# Helical minibinders against a bacterial carboxypeptidase-like regulatory domain-containing protein

The surface our binder covers is made mostly of loops, with a stretch of strand alongside. It mixes exposed hydrophobic side chains with glycines, where a partner can come right up to the backbone. It belongs to a bacterial carboxypeptidase-like regulatory domain-containing protein, and the sequence used here may be just one domain of it. The binder is a helical miniprotein of 87 residues.

Target sequence: MLCITALSMTLVQAQERTYSGVVKGSDGQPIIGASVEVVGTTVGTSTGLDGDYTIKANQGSKIKFSFLGTKSVTVTAGGSTTINVTLEDDAMGLDEVVVVAFGSTKKKDLTG

Starting binder: SLSLKRKILRQFQAAAAEAAGADSEKREEIFRRVLDALPPHLREKLRRIRDQLIEIAEIEDEAEKRRRLREAQKDQQDLYREIFRLQ

Co-folded model of the target and the binder:
């Protein structure tokens, strides 16, 4: 009884929605060409000239935002369809990850 | 039909997704495919950005590494601006 009810509630919440917003750097400027992707899928897009993006994802999905030289941010797609993100420069200085081919990658994979 | 701009941007997005978890041989194949999707006058810009990233990976001084990453960020954004100008 409870397992069927819980499964039904999960299925009702899994619906596709269009999420949009703006990606900015720590300086407050829009980031052009930032990567926006639905984790675990091939769905993704890039931010435009105003740092803006639009992406379709099921509610509850993870949306990852990344850009060269910044710390990636992952957000759960919720009820609000506007998601604005600020990507911080890699201020820790410990990150050996270097973005390649306009997406996230690790430094050691570059030298392979 | 898709515009050249949209085909290029889709290739960039697909490449980023495929590169996640890829080994170095696969990443080189992905890079060649992305280059082939670009008009010739933009290929040099992309090669230069890749060369910058390879050099940056070897920098030990954190302040210089951050400075060089900001230069690469600017170059990447300039490349995207050029792509958005395409048909």
């Amino acid at each position: 009884m409870l397992c069927i009810t819980a499964l039904s509630m999960t299925l009702v919440q899994a619906q596709e929605r269009t999420y949009s917003g703006v990606v900015k750097g720590s300086d407050g400027q829009p980031i052009i060409g930032a990567s926006v992707e639905v984790v675990g899928t091939t769905v993704g897009t890039s931010t435009g000239l105003d740092g803006d993006y639009t992406i379709k994802a099921n509610q509850g999905s993870k949306i990852k935002f990344s850009f060269l030289g910044t710390k990636s941010v992952t957000v759960t797609a919720g009820g609000s369809t506007t998601i604005n993100v600020t990507l911080e420069d890699d201020a820790m200085g410990l990150d050996e990850v270097v973005v390649v081919a306009f997406g996230s990658t690790k430094k050691k994979d570059l030298t392979g | 039909s898709l515009s050249l701009k949209r085909k290029i941007l889709r290739q960039f997005q697909a490449a980023a997704a495929e590169a996640a978890g890829a080994d170095s041989e696969k990443r080189e194949e992905i890079f060649r495919r992305v280059l082939d999707a670009l008009p010739p006058h933009l290929r040099e810009k992309l090669r230069r950005i890749r060369d910058q990233l390879i050099e940056i990976a070897e920098i030990e001084d954190e302040a210089e590494k951050r400075r060089r990453l900001r230069e690469a960020q600017k170059d990447q954004q300039d490349l995207y601006r050029e792509i958005f100008r395409l048909q």

Every structure and binding outcome here is a computed prediction, not a measurement.

The binder's fourth helix supplies most of the starting interface. Its L69 and Q73 lie against target L68, Q77 reaches between target F67 and I32, and Y80, R81 and F84 gather around target I32. From the other helices, L53 meets target L68, V98 and V100, F12 meets target F102, Q13 rests on target G44 and T45, and R27 forms a salt bridge with target D109. Each trial makes its replacements in the best design so far, which we call the reference.

## Trial 1: L53->S/Q73->S

As long as L53->S/Q73->S is included, the binder is predicted to underperform the reference by a wide margin. Both original residues touch target L68. L53, on the third helix, also reaches target V98 and V100, while Q73 lies against target F67 and hydrogen-bonds to the L68 backbone.

With two serines, the binder can no longer be placed on the target with confidence. Serine is probably too short to cover the hydrophobic patch or reach that backbone, though we cannot divide the blame between the replacements. The starting design remains the reference.

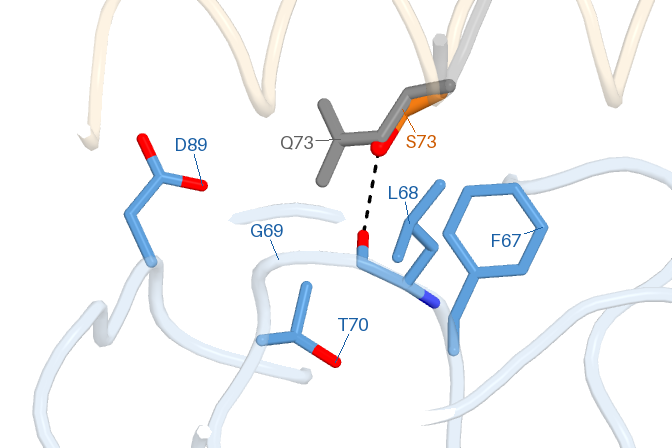
Binder Q73->S near target F67, L68 and D89, with the old side chain in gray, the new one in orange and target residues in blue. Dashes in these pictures mark polar contacts in a single prediction; the discussion ignores those that don't recur across predictions.

## Trial 2: Y80->I

In the model, Y80->I renders the binder less sticky toward the target. The tyrosine lies over target I32 and G33, whereas the isoleucine variant gives no reliable picture of the complex. Glycine leaves its backbone exposed, and a flat ring plausibly covers such a spot better than a branched aliphatic group. The replacement is dropped.

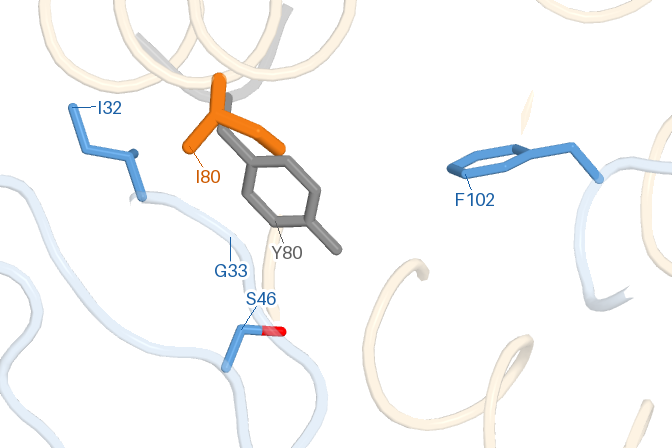
Binder Y80->I with target I32, G33, S46 and F102.

## Trial 3: Q73->I/F84->I

What the Q73->I/F84->I variant does to predicted binding, relative to the reference, is reduce it sharply. F84, near the end of the fourth helix, sits against target I32, G48 and L49. Isoleucine offers a smaller face there, and at position 73 its side chain cannot hydrogen-bond to the target L68 backbone. Either loss could matter, but the variant's placement is too uncertain to inspect. Neither replacement is kept.

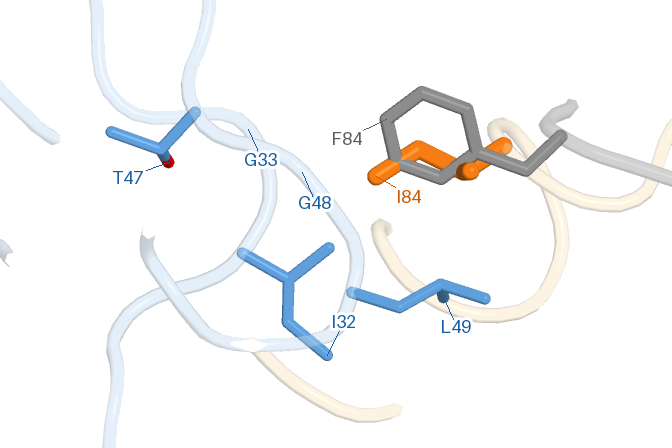
Binder F84->I beside target I32, T47, G48 and L49.

## Trial 4: F12->L/F84->S

Think of F12->L/F84->S as a downgrade to predicted binding. Two rings go at once: the one on the first helix that touches target F102, and the one covering target I32, G48 and L49. No dependable binding geometry emerges. Lost hydrophobic coverage is a reasonable explanation, although the pair does not tell us which site matters more. The reference stands.

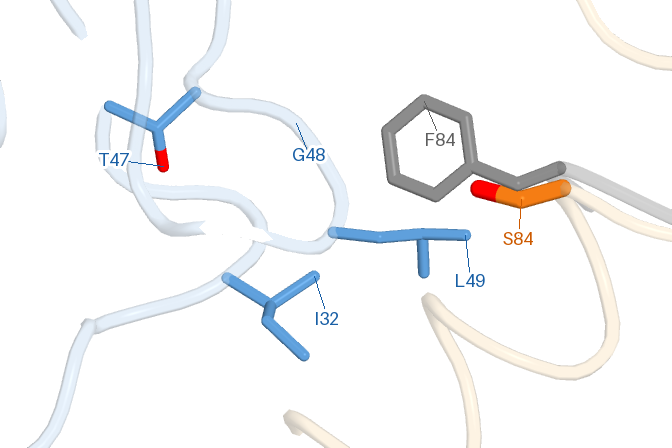
Binder F84->S with target I32 and the T47 to L49 stretch.

## Trial 5: I56->V

Given I56->V, the variant is expected to roughly equal the reference in binding the target. Neither side chain holds a steady target contact from this third-helix position. Elsewhere, binder Q13 lets go of target T45 and binder L53 of target V100, apparently at little cost. We keep the isoleucine.

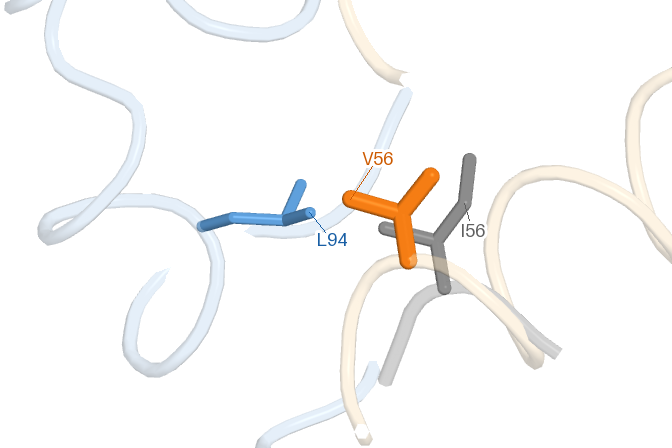
Binder I56->V and target L94.

## Trial 6: Q73->E

Scoring Q73->E suggests much poorer binding to the target. Glutamate has nearly the shape of glutamine, so it could in principle fit against target F67 and L68, yet the model finds no convincing way to seat this binder.

Glutamine's amide can donate a hydrogen bond to the target L68 backbone, which a carboxylate cannot. The replacement also puts a negative charge beside hydrophobic residues and near target D89. The likely requirement is a neutral donor with enough reach, which fits the serine and isoleucine variants too. Q73 stays.

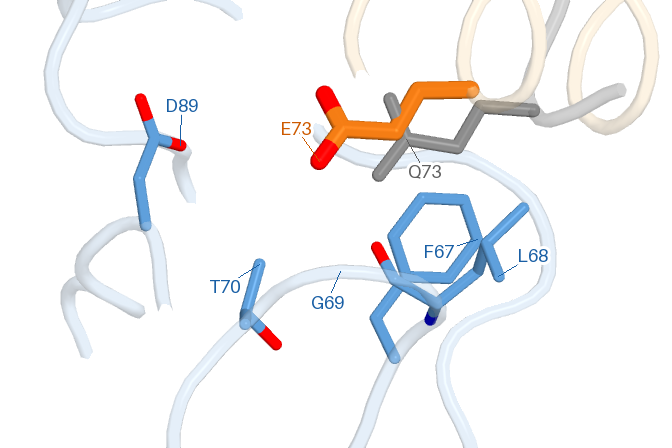
Binder Q73->E among target F67, L68, G69, T70 and D89.

## Trial 7: L53->D/Q76->N

As long as it carries L53->D/Q76->N, the binder is expected to fall far behind the reference. L53 fills the patch formed by target L68, V98 and V100, while Q76 only grazes target G33, F67, L68 and F102. The new complex is too uncertain for its contacts to be read. A charge in that hydrophobic patch is the natural suspect, but shortening residue 76 may contribute. Both replacements are discarded.

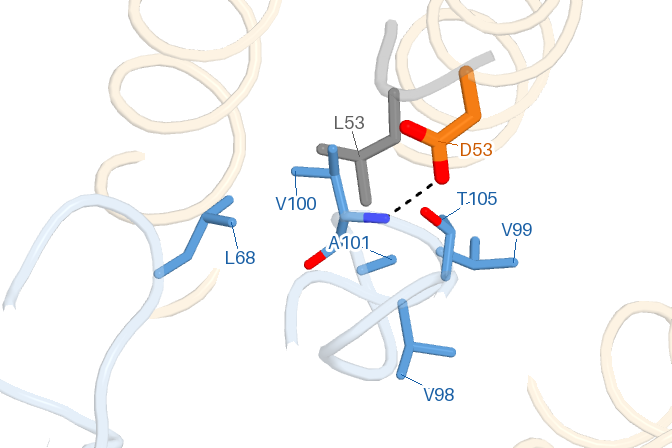
Binder L53->D near target L68, V98, V99 and V100.

## Trial 8: E58->A/E62->R

In the prediction, E58->A/E62->R leaves the binder about as sticky toward the target as before. Neither glutamate has a lasting target partner, nor does A58, and R62 merely brushes target M92. Binder R66 gains a salt bridge to target D89 and binder L69 meets target L94, while binder L53 loses target V100. These shifts bring no clear net benefit, and the reference is unchanged.

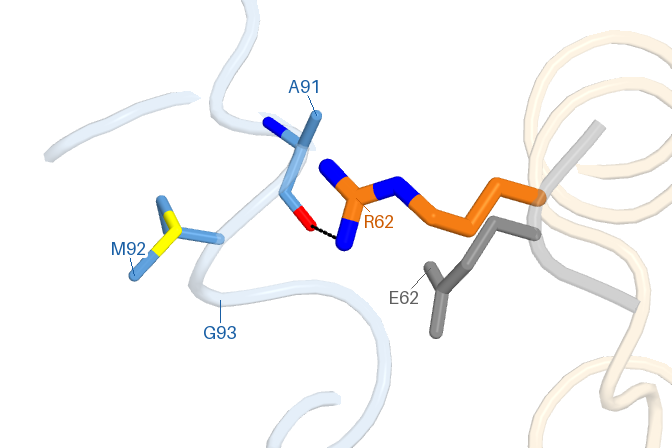
Binder E62->R alongside target A91, M92 and G93.

## Trial 9: K65->N/F84->Y

What K65->N/F84->Y does to modelled binding is improve it. Position 65, early in the fourth helix, has no steady target contact as either lysine or asparagine. Y84 retains the ring's contacts with target I32, G48 and L49 and adds a hydrogen bond to the target T47 backbone. Binder Q76 also settles against target F67 and L68.

The added hydroxyl is an attractive explanation, since it supplies a polar contact without giving up the ring, but it is not tested alone. Both replacements enter the new reference.

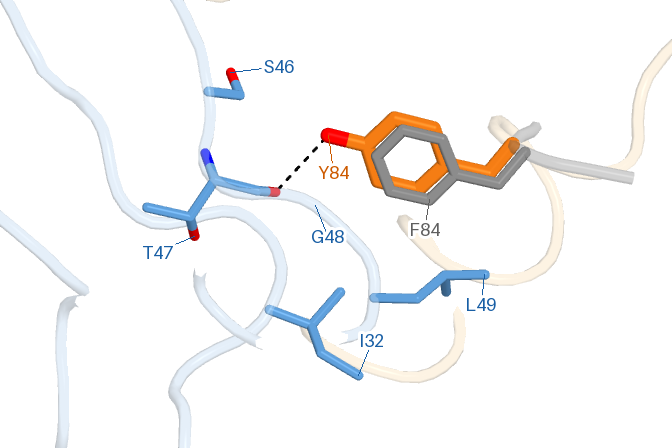
Binder F84->Y with target I32, T47, G48 and L49.

## Trial 10: S24->H/Y80->Q

Think of S24->H/Y80->Q as a large downgrade to computed binding. S24, on the second helix, makes no consistent contact with the target, whereas Y80 rests on target G33 in this reference. The variant cannot be positioned with any assurance. Taken with the earlier isoleucine result, this points toward the loss of the ring at position 80, although the histidine cannot be cleared. Neither replacement goes forward.

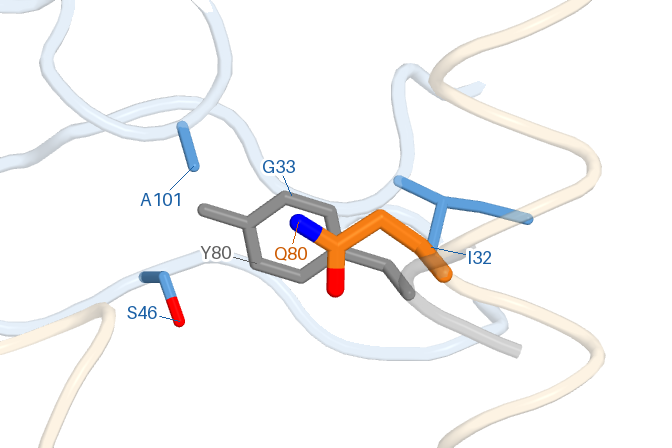
Binder Y80->Q near target I32, G33, S46 and A101.

## Trial 11: N65->R/Q76->Y

Given N65->R/Q76->Y, the variant is expected to surpass the reference in binding the target. Where N65 has no regular partner, the longer arginine hydrogen-bonds to the target A91 backbone and leans on target L94. Y76 keeps the glutamine's contacts with target F67 and L68 and extends to G33 and F102, as suits a broad ring in a partly aromatic neighbourhood.

Further along the helix, Y80 regains target I32, R81 loses target L49, and Y84 loses both target I32 and its bond to the T47 backbone. The new contacts seem to outweigh these losses, and either replacement or both may be responsible. This variant becomes the reference.

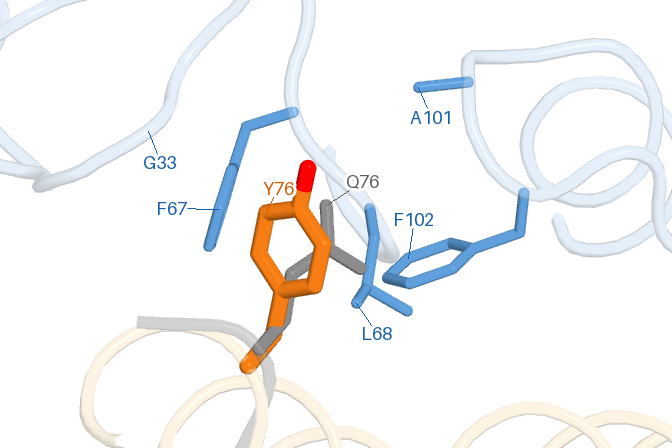
Binder Q76->Y among target G33, F67, L68 and F102.

## Trial 12: R81->K

Scoring R81->K suggests poorer binding in the modelled complex. Arginine touches target I32, and lysine, with the same charge, touches both I32 and L49. The contacts do not explain the decline. R81 is retained.

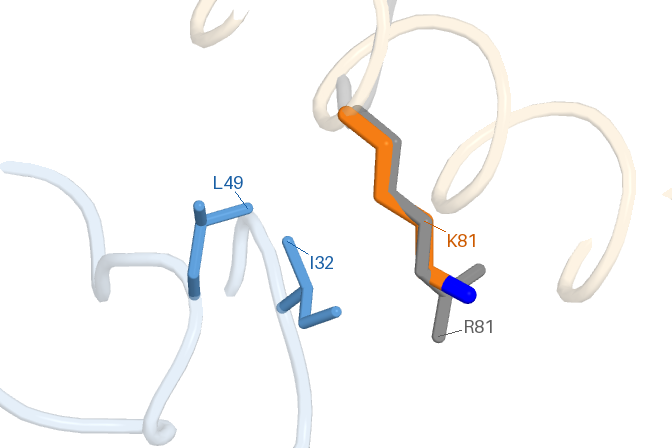
Binder R81->K beside target I32 and L49.

## Trial 13: Y80->W

With Y80->W included, the binder is predicted to track the reference closely. The tyrosine now covers target I32 and G33 and hydrogen-bonds to target S46. Tryptophan lies against all three without that bond. Meanwhile, binder R65 comes to rest on target A91, and binder Y84 recovers its bond to the target T47 backbone. The site appears to tolerate a larger ring without rewarding it, so the reference stays as it is.

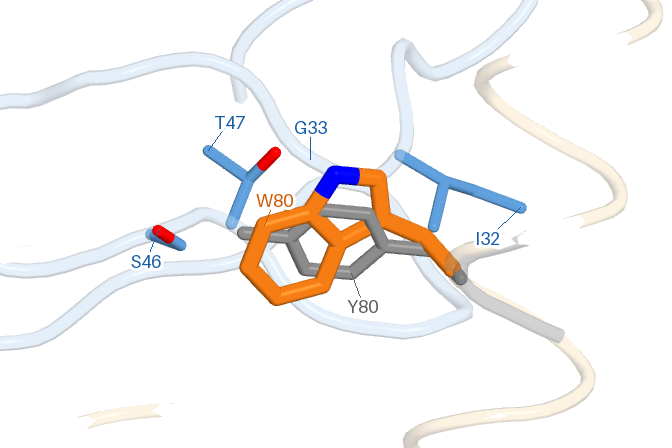
Binder Y80->W with target I32, G33, S46 and T47.

## Trial 14: A19->G/E28->L

As modelled, A19->G/E28->L makes the binder hardly more or less sticky toward the target. A19, on the first helix, skims target V100 and A101, and E28, on the second, skims target G103 and T105. Neither new residue keeps a steady contact. Binder R50 picks up target F102, while binder R65 and R66 slip off target L94 and A91, respectively. Both edited positions look peripheral, and the pair is not adopted.

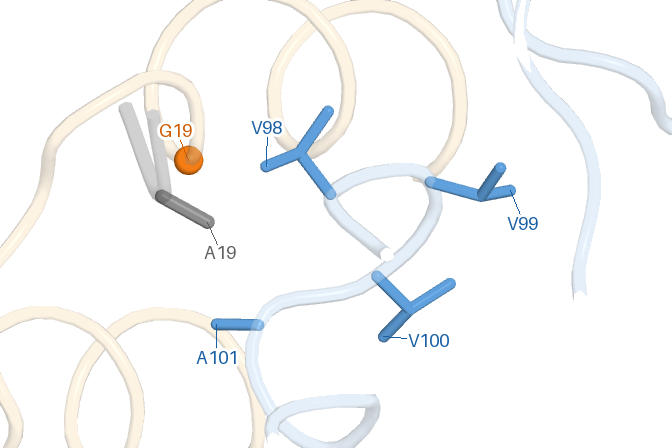
Binder A19->G near target V98, V99, V100 and A101.

## Trial 15: Y80->F

What Y80->F does to predicted binding, relative to the reference, is strengthen it. Phenylalanine stays on target G33 but gives up the tyrosine's contact with target I32 and its hydrogen bond to target S46. Nearby, binder R81 regains target L49 and binder Y84 again bonds to the target T47 backbone, while binder R66 loses target A91.

The S46 bond seems dispensable, and a compact, nonpolar ring may let this end of the helix seat better. The restored T47 bond is unlikely to be the whole story, since the tryptophan variant has it too. F80 is carried into the reference.

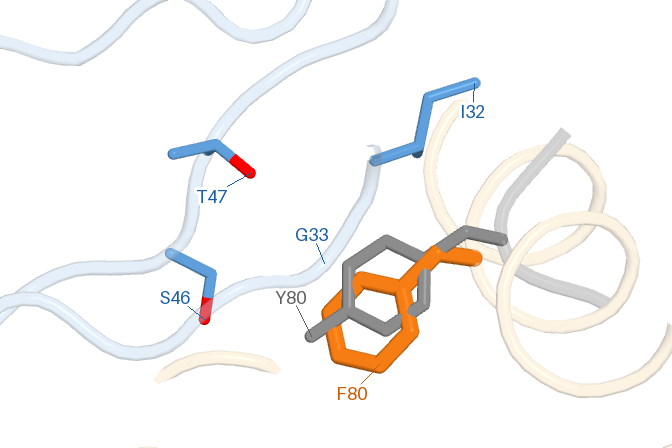
Binder Y80->F beside target I32, G33, S46 and T47.

## Trial 16: Q13->V/D23->S

Think of Q13->V/D23->S as essentially neutral for predicted binding. Valine rests on target G44 and T45 just as glutamine does, suggesting that this strand contact does not need an amide. Position 23 lies in a binder loop and has no persistent target partner either way. Binder R65 adds a contact with target A91, but the reference is kept.

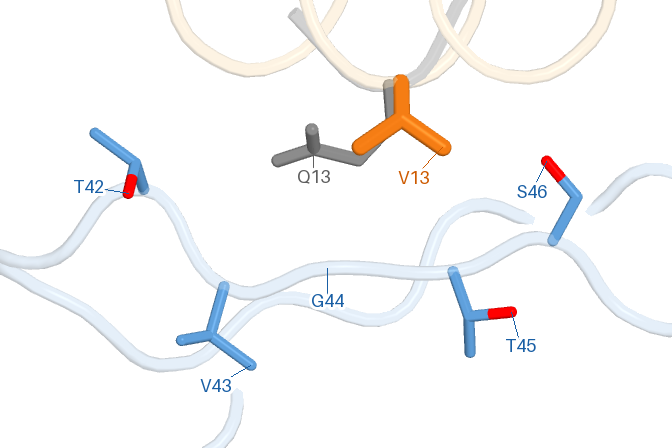
Binder Q13->V alongside target V43, G44, T45 and S46.

## The resulting design

The best design is the one from trial 15, and it is predicted to bind far better than the start. Its net replacements are K65->R/Q76->Y/Y80->F/F84->Y, all on the fourth helix, and its interface is modelled with confidence.

Final binder: SLSLKRKILRQFQAAAAEAAGADSEKREEIFRRVLDALPPHLREKLRRIRDQLIEIAEIEDEAERRRRLREAQKDYQDLFREIYRLQ

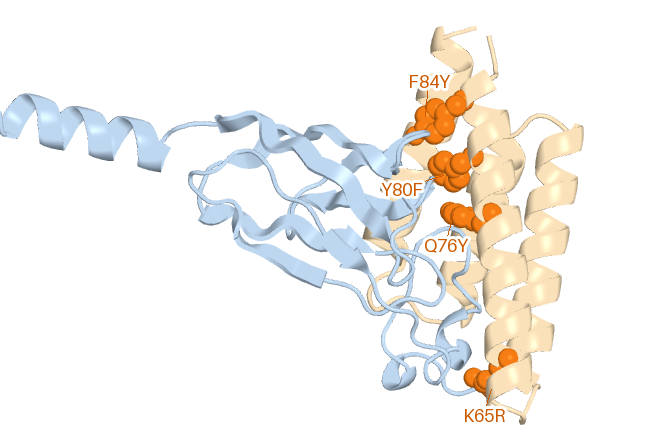
The whole final complex, with the target in pale blue, the binder in pale orange and the side chains that differ from the start as orange spheres.

## What this target wants from a binder

The predictions favor a helix laid across the target's I32 and G33 loop and its F67 and L68 loop, combining hydrophobic coverage with hydrogen bonds to exposed backbone. Binder position 73 prefers glutamine, which bonds to the target L68 backbone. Binder Q77 does the same at target I32, though it is never varied. Position 80 calls for an aromatic ring over target G33, with phenylalanine the best of those tried, and position 81 does better with arginine than lysine.

The evidence at the other main binder positions comes from paired replacements and is less certain. It favors leucine at 53 against target L68 and V100, arginine at 65 reaching the target A91 backbone, tyrosine at 76 over target F67 and L68, and tyrosine at 84, covering target I32, G48 and L49 while bonding to the T47 backbone.

The predictions argue against a negative charge at binder position 73 and against giving up the ring at 80. More tentatively, they disfavor a small polar or acidic residue at 53 and a non-aromatic one at 84. The replacements tried at binder positions 13, 19, 23, 28, 56, 58 and 62 make little computed difference.